User: The target is ureidoglycolate hydrolase from Kickxellaceae, and the binder is a small helical minibinder.
Target sequence: MVHSIKVEPLTIDSFKPYGDVVQLEGNKNIVIANQGTAKRVNHIAKLENLRLASGPALQSAQPNMCIFSSAPRPTSGGRFDVKLLERHPYSSQVFMPIHQDGVKNADPNAACYLVIVADNGPDDKPDLKTIRAFAANSTQGINYKANSWHSPMVTIGERVNFLVLVWENGVALQDCEEAPISPVQVDLTPSFKNLNGKSKL
Starting binder sequence: NKELEKSAGELFAQAEKVGNPRRRSAIHRYIRDTARNLQDAEEASRDSSSEGREEERASIEAAKKTLKKGWEALRKAQQ

Here is the predicted structure of the unmutated complex.
Amino acid sequence: MVHSIKVEPLTIDSFKPYGDVVQLEGNKNIVIANQGTAKRVNHIAKLENLRLASGPALQSAQPNMCIFSSAPRPTSGGRFDVKLLERHPYSSQVFMPIHQDGVKNADPNAACYLVIVADNGPDDKPDLKTIRAFAANSTQGINYKANSWHSPMVTIGERVNFLVLVWENGVALQDCEEAPISPVQVDLTPSFKNLNGKSKL
Amino acid sequence: NKELEKSAGELFAQAEKVGNPRRRSAIHRYIRDTARNLQDAEEASRDSSSEGREEERASIEAAKKTLKKGWEALRKAQQ
């Protein structure tokens, strides 16, 4: 039997178990700043560097702010197969879209990337019975809580560049744990409406 | 609190020696919970209101509790 899930809309409430949604629209905590010319939402993401409190047994982690340019992934029949999850055991990780190359007059509310998550199981591996997928648009960033299982970034349709913030100690296996999984088919059609022209590869 | 941080670091070093992955994972969960509670306490300490002081105290108590559970989980893993 094929394990299949449907994509859901990304919302602050729906993502709360896994982290924060970074968005201005619909946020209740907007304040006016800069003599009336700016809007600000304070504390929009709970940033976590959990190594800094661990003493000399752990190497100190350094913040890494980088650009992650994500090429769109091919789809088949309106579906994306996820085969790998990863986690950052002691760091939160922010992804915020900053530009979509080649998209003219883009609808900012059109979904452009997937956020796929799962709970940690009793064997310290992803519990695939809990896997969920969210459709996100270019006005929404995310912040994964430390130790949250998630797929590597998946963009659909057009390339998306992200601003990323994560704390790393420089030891790759301590910074990122990967778990190959039995494939899960993500049905994109609830949220990604124009897949036929881009998914025929 | 530096004493709690030092103890959490010692627990981490001992947890790395635990071979059973389920038991090691449980210890690491308590370590992460302790670190989060300490982060919450530090953030609350910057609010001088009575609400901030109460939140700081509650977060430190939560950190002590999760750290104690982490050490208990280590002891069980070593039996």
């Amino acid at each position: 039997m094929v394990h299949s899930i449907k994509v859901e809309p990304l919302t602050i409430d729906s993502f709360k178990p896994y982290g924060d949604v970074v968005q201005l629209e619909g946020n209740k905590n907007i304040v006016i700043a800069n003599q009336g010319t700016a809007k600000r939402v304070n504390h929009i993401a709970k940033l976590e560097n959990l190594r800094l409190a661990s003493g000399p047994a752990l190497q100190s982690a350094q913040p890494n702010m980088c650009i992650f340019s994500s090429a769109p992934r091919p789809t088949s029949g309106g579906r994306f197969d996820v085969k790998l999850l990863e986690r950052h055991p002691y760091s939160s990780q922010v992804f915020m879209p900053i530009h979509q190359d080649g998209v003219k007059n883009a609808d900012p509310n059109a979904a452009c990337y997937l956020v796929i998550v799962a709970d940690n199981g009793p064997d310290d591996k992803p519990d695939l019975k809990t896997i969920r997928a969210f459709a996100a648009n270019s006005t929404q960033g995310i912040n994964y809580k430390a130790n949250s299982w998630h797929s590597p970034m998946v963009t659909i349709g057009e390339r998306v560049n992200f601003l990323v913030l994560v704390w790393e100690n420089g030891v790759a296996l301590q910074d990122c744990e990967e778990a190959p999984i039995s494939p899960v088919q993500v049905d994109l059609t609830p949220s990604f409406k124009n897949l036929n022209g881009k998914s025929k590869l | 609190n530096k004493e709690l941080e030092k103890s959490a670091g010692e627990l981490f070093a001992q947890a790395e020696k635990v071979g059973n992955p389920r038991r090691r994972s449980a210890i690491h969960r308590y370590i992460r919970d302790t670190a989060r509670n300490l982060q919450d306490a530090e953030e609350a300490s910057r609010d001088s209101s009575s609400e901030g002081r109460e939140e700081e105290r509650a977060s430190i108590e939560a950190a002590k509790k999760t750290l104690k559970k982490g050490w208990e989980a280590l002891r069980k893993a070593q039996q």
No laboratory binding data stand behind anything said here; the structures and the effects on binding are all computed. I wonder if you could help me understand the effect of H28->N on how well the binder recognises the target.

Model: Recognition suffers, by a plain margin in the predictions. Position 28 lies on the binder's helix 2, where H28 hydrogen-bonds to the target's Y90. N28 barely reaches that tyrosine. Asparagine is smaller and lacks the aromatic ring, so the weakened contact may account for some of the loss. The starting design remains the baseline.

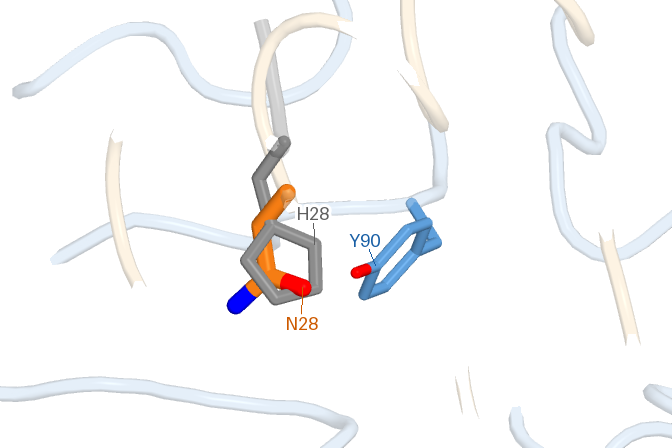
Close-up of H28->N beside the target's Y90, with the old side chain in gray, the new one in orange and the target in blue. Here and below, any dashes link polar atoms that lie close in one sampled model; only those that persist from model to model count as bonds in the text.

User: Can the A13->V/R36->Y variant out-bind the baseline?

Model: No, it is predicted to tie. On helix 1, V13 touches the target's A57 as lightly as A13 does. On helix 2, R36 forms a salt bridge with the target's E48, packs against L50 and hydrogen-bonds to the backbone of A146. Y36 keeps a hydrogen bond to E48 and the packing on L50, but gives up the charge pairing and the A146 bond. Elsewhere, the binder's D40 and E43 lose their salt bridges to the target's K46, while F12 gains packing on Q174 and E5 on L52. Gains and losses may roughly cancel. The baseline stays unchanged.

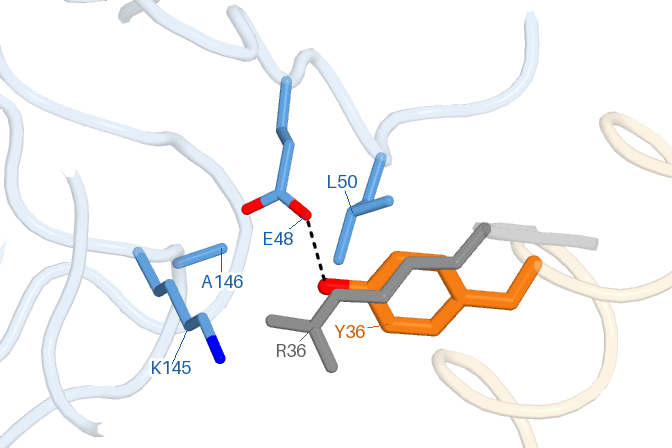
Close-up of R36->Y with the target's E48, L50, K145 and A146.

User: Any binding benefit from E5->G/R32->E/E43->D?

Model: None. It's a large predicted liability. In the baseline, E5 on helix 1 packs against the target's A53. On helix 2, R32 packs against L50, Y90 and N147, and E43 pairs with K46. The model can't place the altered binder reliably, so there are no new contacts to read. Reversing the charge at 32 is a plausible culprit, but three substitutions arrive together and this round can't separate them. None is kept.

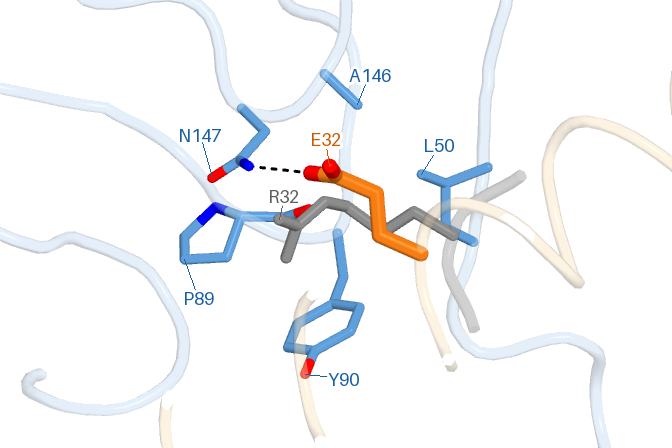
Close-up of R32->E with the target's L50, P89, Y90, A146 and N147.

User: I wonder if you could help me understand the effect of R29->N on how well the binder recognises the target.

Model: Recognition improves, and the predicted gain is large. R29, on helix 2, has no steady contact with the target, and N29 only brushes the target's N147. So slight a touch doesn't explain so big a change, and the contacts offer no better reason. N29 is carried forward into the new baseline.

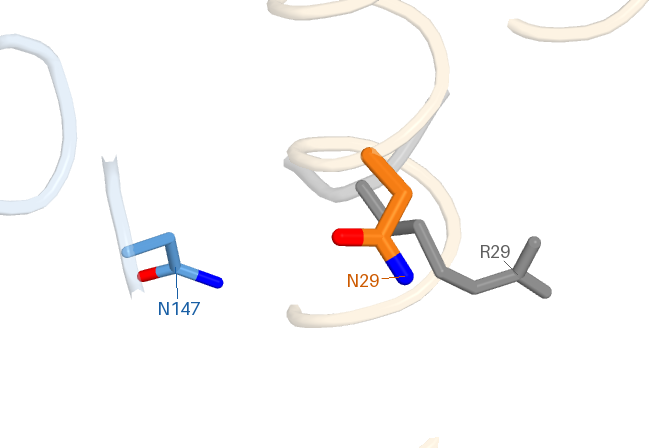
Close-up of R29->N with the target's N147.

User: Can the R22->K/A35->L variant out-bind that new baseline?

Model: No, it falls far short in the predictions. Both positions are on helix 2. K22 lightly touches the target's P122 and D123, where R22 grazes P122 alone. L35 packs on L50 and L52, just as A35 does. The losses are next door: the binder's I31 no longer packs on Y90, and R32 drops its hydrogen bond to the backbone of P89. The bulkier leucine may be crowding its neighbours, though this pair can't show which substitution is responsible. The baseline still carries only N29.

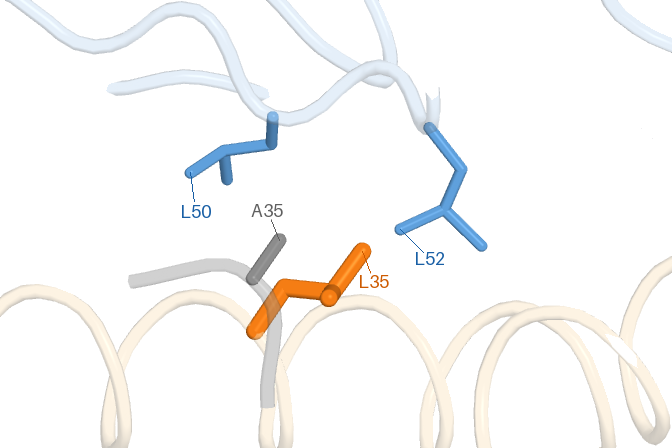
Close-up of A35->L with the target's L50 and L52.

User: Any binding benefit from A35->L alone?

Model: None. It's a large predicted liability by itself, so R22->K isn't needed to produce the drop. L35 keeps its packing on the target's L50 but swaps L52 for Y90. The same two neighbouring contacts vanish: I31 on Y90, and R32 with the backbone of P89. Those losses accompany the drop, but they don't prove its cause. A35 stays in the baseline.

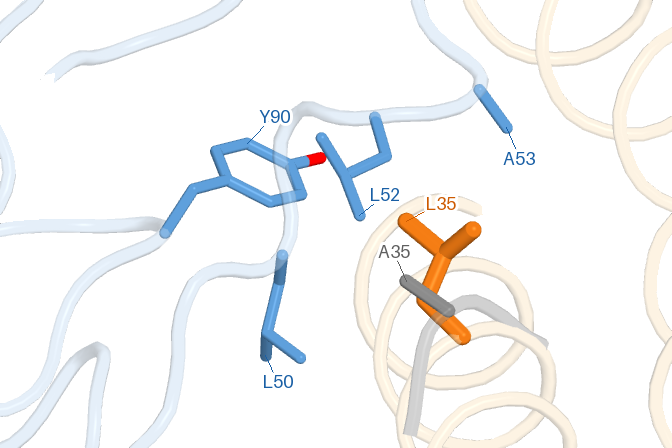
Close-up of A35->L with the target's L50, L52, A53 and Y90.

User: I wonder if you could help me understand the effect of E5->D/R32->A on how well the binder recognises the target.

Model: Recognition suffers badly, according to the predictions. D5 still makes only light contact with the target's A53 and S54, losing E5's touch on L52. The change at 32 is starker. R32 packs on L50, Y90 and N147 and hydrogen-bonds to the backbone of P89; A32 merely packs on P89 and Y90. The whole binder also shifts, and S25 and Q39 lose their hydrogen bonds to D124 and the backbone of L47. Alanine's short, uncharged side chain probably can't do arginine's work, although E5->D may contribute. The baseline stands.

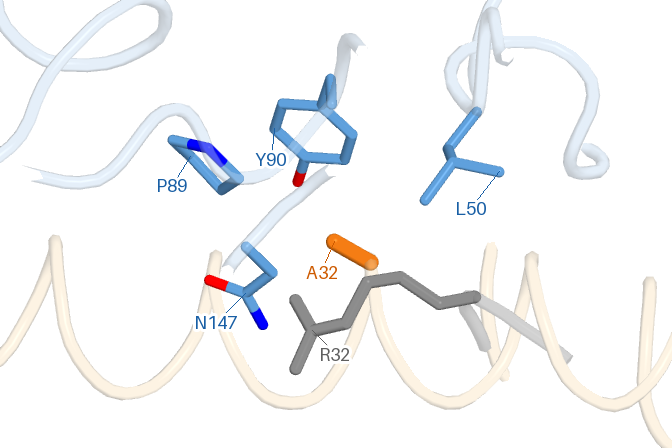
Close-up of R32->A with the target's L50, P89, Y90 and N147.

User: Can the R22->K/H28->K/A35->L variant out-bind the baseline?

Model: Yes, it is predicted to, by a plain margin. K22 grazes the target's P122 as R22 does, K28 gives up H28's hydrogen bond to Y90, and L35 packs on L50. The I31 and R32 contacts lost in the earlier A35->L rounds are lost here too, so their absence alone can't explain those failures. E5 now packs on L52, and R36 on E48.

The useful comparison is with R22->K/A35->L, which fares far worse: adding H28->K turns that pair into a gain. The contacts don't show why. All three substitutions join N29 in the new baseline.

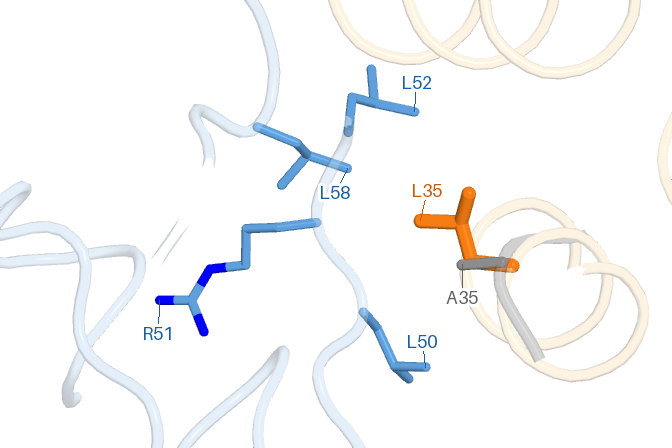
Close-up of A35->L with the target's L50, R51, L52 and L58.

User: Any binding benefit from S25->D/R36->K?

Model: None. It's a large predicted liability, and the model loses any reliable placement of the binder. In the baseline, S25 hydrogen-bonds to the target's D124 and packs against it, while R36 holds E48 by a salt bridge, packs on L50 and bonds to the backbone of A146. D25 would set one acid against another, which probably hurts. Lysine keeps the positive charge at 36 but has a different shape, and its share of the damage can't be separated. The baseline is unchanged.

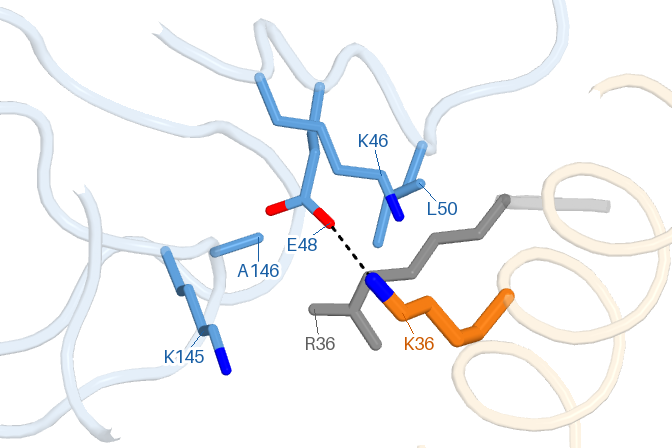
Close-up of R36->K with the target's K46, E48, L50, K145 and A146.

User: I wonder if you could help me understand the effect of R32->D on how well the binder recognises the target.

Model: Recognition suffers severely in the predictions, and this time a single substitution is responsible. R32 packs on the target's L50, Y90 and N147. With D32, the model finds no dependable pose. Aspartate is shorter and carries the opposite charge, so it likely can't replace arginine's broad contact. R32 stays.

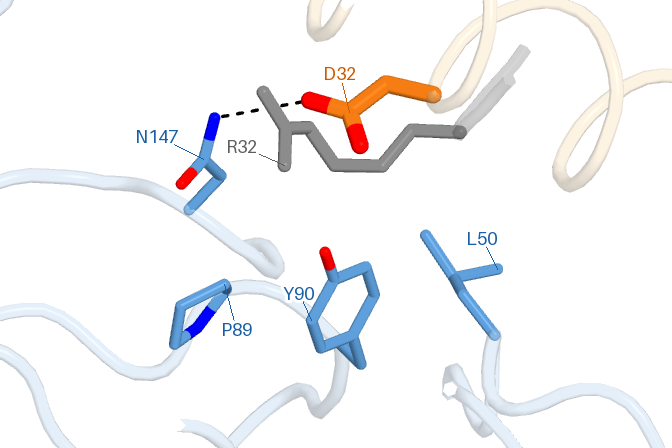
Close-up of R32->D with the target's L50, P89, Y90 and N147.

User: Can the P21->H variant out-bind the baseline?

Model: No, it is predicted to fall far short. P21, near the start of helix 2, lightly touches the target's D123 and D124; H21 has no steady contact. Meanwhile, the binder's R32 gains a hydrogen bond to Y90. Losing such a faint touch hardly explains a large drop, so the reason stays open. P21 is retained.

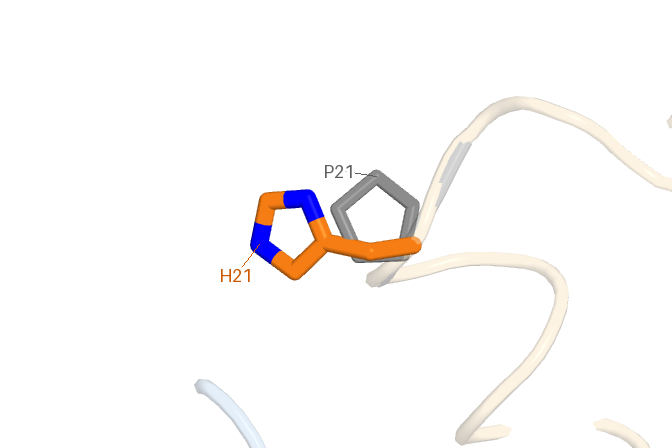
Close-up of P21->H with the old binder laid onto the new pose; no target residue is close enough to be drawn.

User: Any binding benefit from Q39->E?

Model: None. It's a large predicted liability. Q39, further along helix 2, hydrogen-bonds to the backbone of the target's L47 and N49. E39 keeps only the N49 bond, and the neighbouring R36 stops packing on E48. The two side chains are close in size, so the added negative charge, in a region that includes the target's own E48, is the likelier problem. Q39 remains in the baseline.

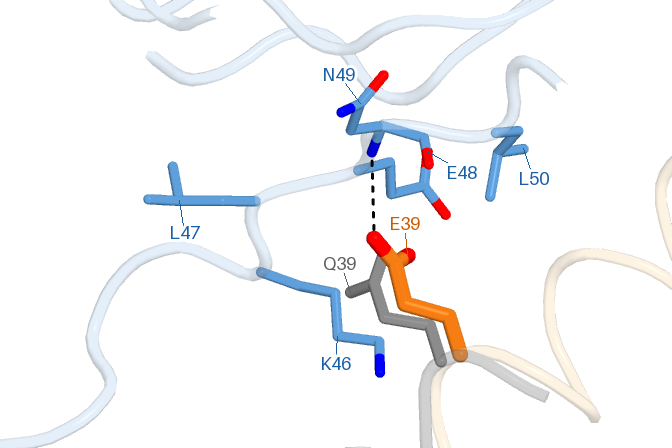
Close-up of Q39->E with the target's K46, L47, E48, N49 and L50.

User: I wonder if you could help me understand the effect of G9->N/R32->Q on how well the binder recognises the target.

Model: Recognition suffers heavily, as modelled. On helix 1, N9 gains a hydrogen bond to the backbone of the target's L58, where G9 only brushes L52 and A57. Q32 still packs on Y90 and N147 but loses L50, and F12 loses its packing on Y90. Glutamine is polar but uncharged and smaller than arginine, which may be why it falls short, though G9->N could share the blame. Neither is adopted.

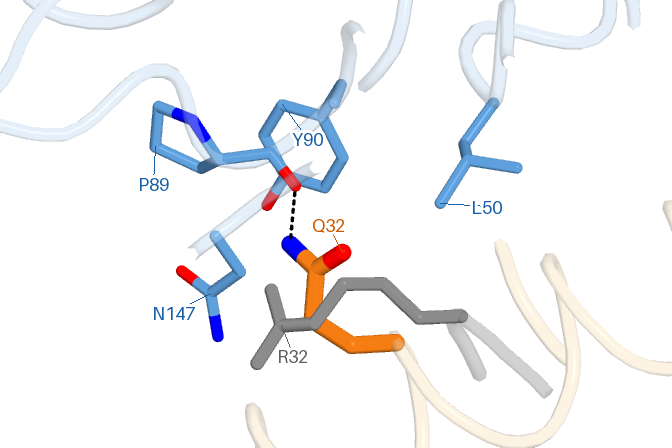
Close-up of R32->Q with the target's L50, P89, Y90 and N147.

User: Can the F12->H/S25->G/S59->A variant out-bind the baseline?

Model: No, the prediction puts it far behind. F12 on helix 1 packs on the target's L58 and Y90; H12 packs on A57 and L58 and hydrogen-bonds to Y90. G25 loses S25's hydrogen bond to D124. Position 59, on helix 3, has no steady target contact either way. The binder's R32 gains contacts with P89 and N147 but sits near the like-charged R87 of the target. Losing a greasy ring at 12 and a polar group at 25 may both cost something, but the round can't apportion it. The baseline holds.

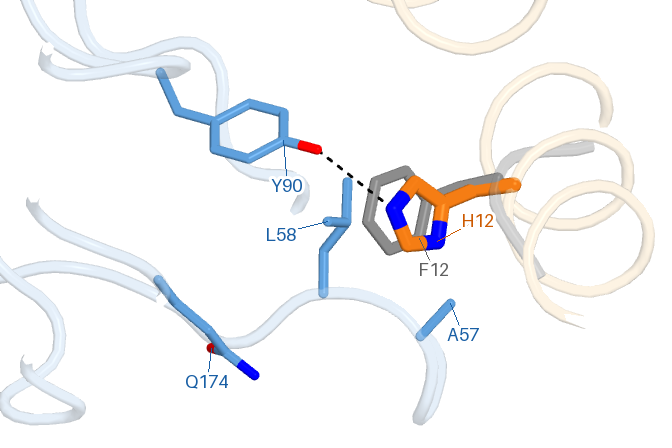
Close-up of F12->H with the target's A57, L58, Y90 and Q174.

User: Any binding benefit from L35->M?

Model: None. It's a large predicted liability. M35 still packs on the target's L50 and adds A53, while E5 loses its packing on L52. Methionine is also hydrophobic, so greasiness alone evidently isn't enough here; the contacts don't fully explain the size of the drop. L35 stays.

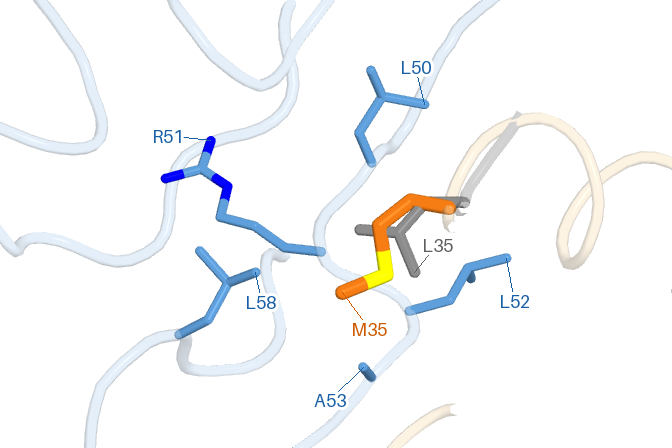
Close-up of L35->M with the target's L50, R51, L52, A53 and L58.

User: I wonder if you could help me understand the effect of A8->V/A13->M on how well the binder recognises the target.

Model: Recognition improves, by a plain predicted margin. Neither alanine on helix 1 has a steady contact. V8 packs on the target's L52, and M13 lightly touches P56 and A57. Larger hydrophobic side chains plausibly suit this greasy stretch, but the pair shares the credit. Both enter the new baseline.

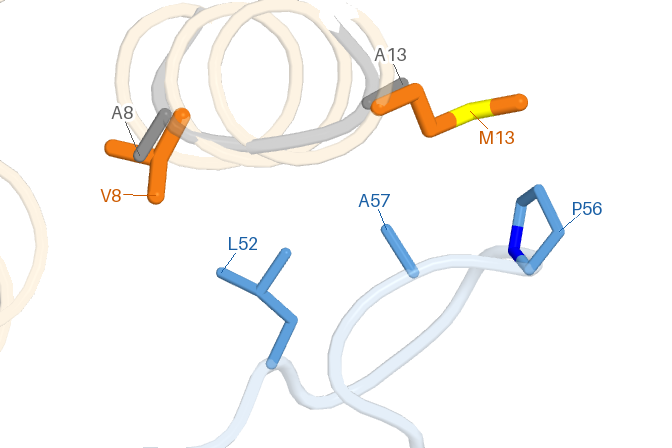
Close-up of A8->V/A13->M with the target's L52, P56 and A57.

User: Can the G9->W/M13->K/L35->F variant out-bind this baseline?

Model: No, it is predicted to fall far short, with no trustworthy pose. That removes any clear view of what replaces G9's and M13's light touches or L35's packing on the target's L50. Two bulky aromatic rings and a charge in place of a hydrophobic side chain could each disrupt the fit, but they can't be told apart. The baseline survives intact.

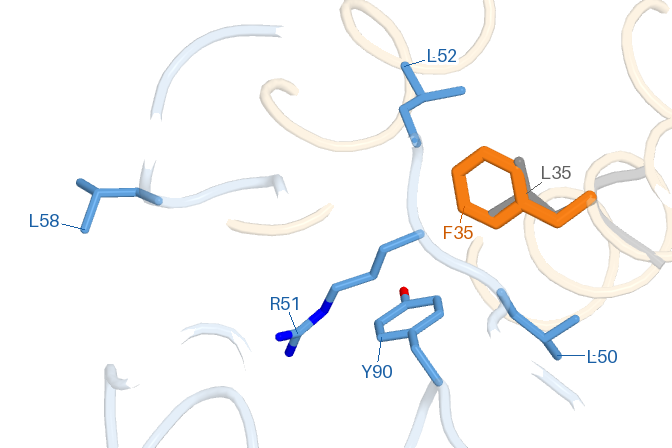
Close-up of L35->F with the target's L50, R51, L52, L58 and Y90.

User: So which design finishes as the best, and what does it carry?

Model: The best is the baseline with A8->V/A13->M/R22->K/H28->K/R29->N/A35->L, predicted to be far better than the start.
Final binder sequence: NKELEKSVGELFMQAEKVGNPKRRSAIKNYIRDTLRNLQDAEEASRDSSSEGREEERASIEAAKKTLKKGWEALRKAQQ

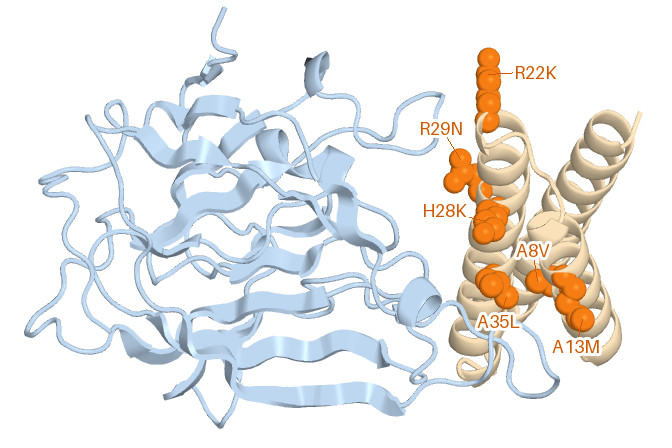
The whole final complex, with the target in pale blue, the binder in pale orange and the side chains that differ from the start as orange spheres.

User: What does this target want from a binder?

Model: The predictions favor arginine at 32, lying across the target's L50, Y90 and N147. Aspartate fails there alone, and glutamate, alanine and glutamine fail in company. They also favor an uncharged glutamine at 39, reaching the backbone of L47 and N49, and proline at 21, though its role is unexplained.

Helix 1 should offer hydrophobic side chains: V8 towards L52, F12 towards A57 and L58, and probably M13 near P56 and A57. Position 35 is fussier. Leucine helps only alongside K22 and K28, methionine fails, and phenylalanine fails in a mixed round.

Serine at 25 suits D124, with both aspartate and glycine losing in combinations. R36 pairs with E48, though tyrosine ties there alongside A13->V. D40 and E43 can pair with K46, but that tie also loses those bridges, so their importance is uncertain. N29 is strongly favored over arginine for reasons the contacts don't reveal.

Above all, avoid negative charge at 32 or 39, and don't assume a substitution that fails alone will fail in every background.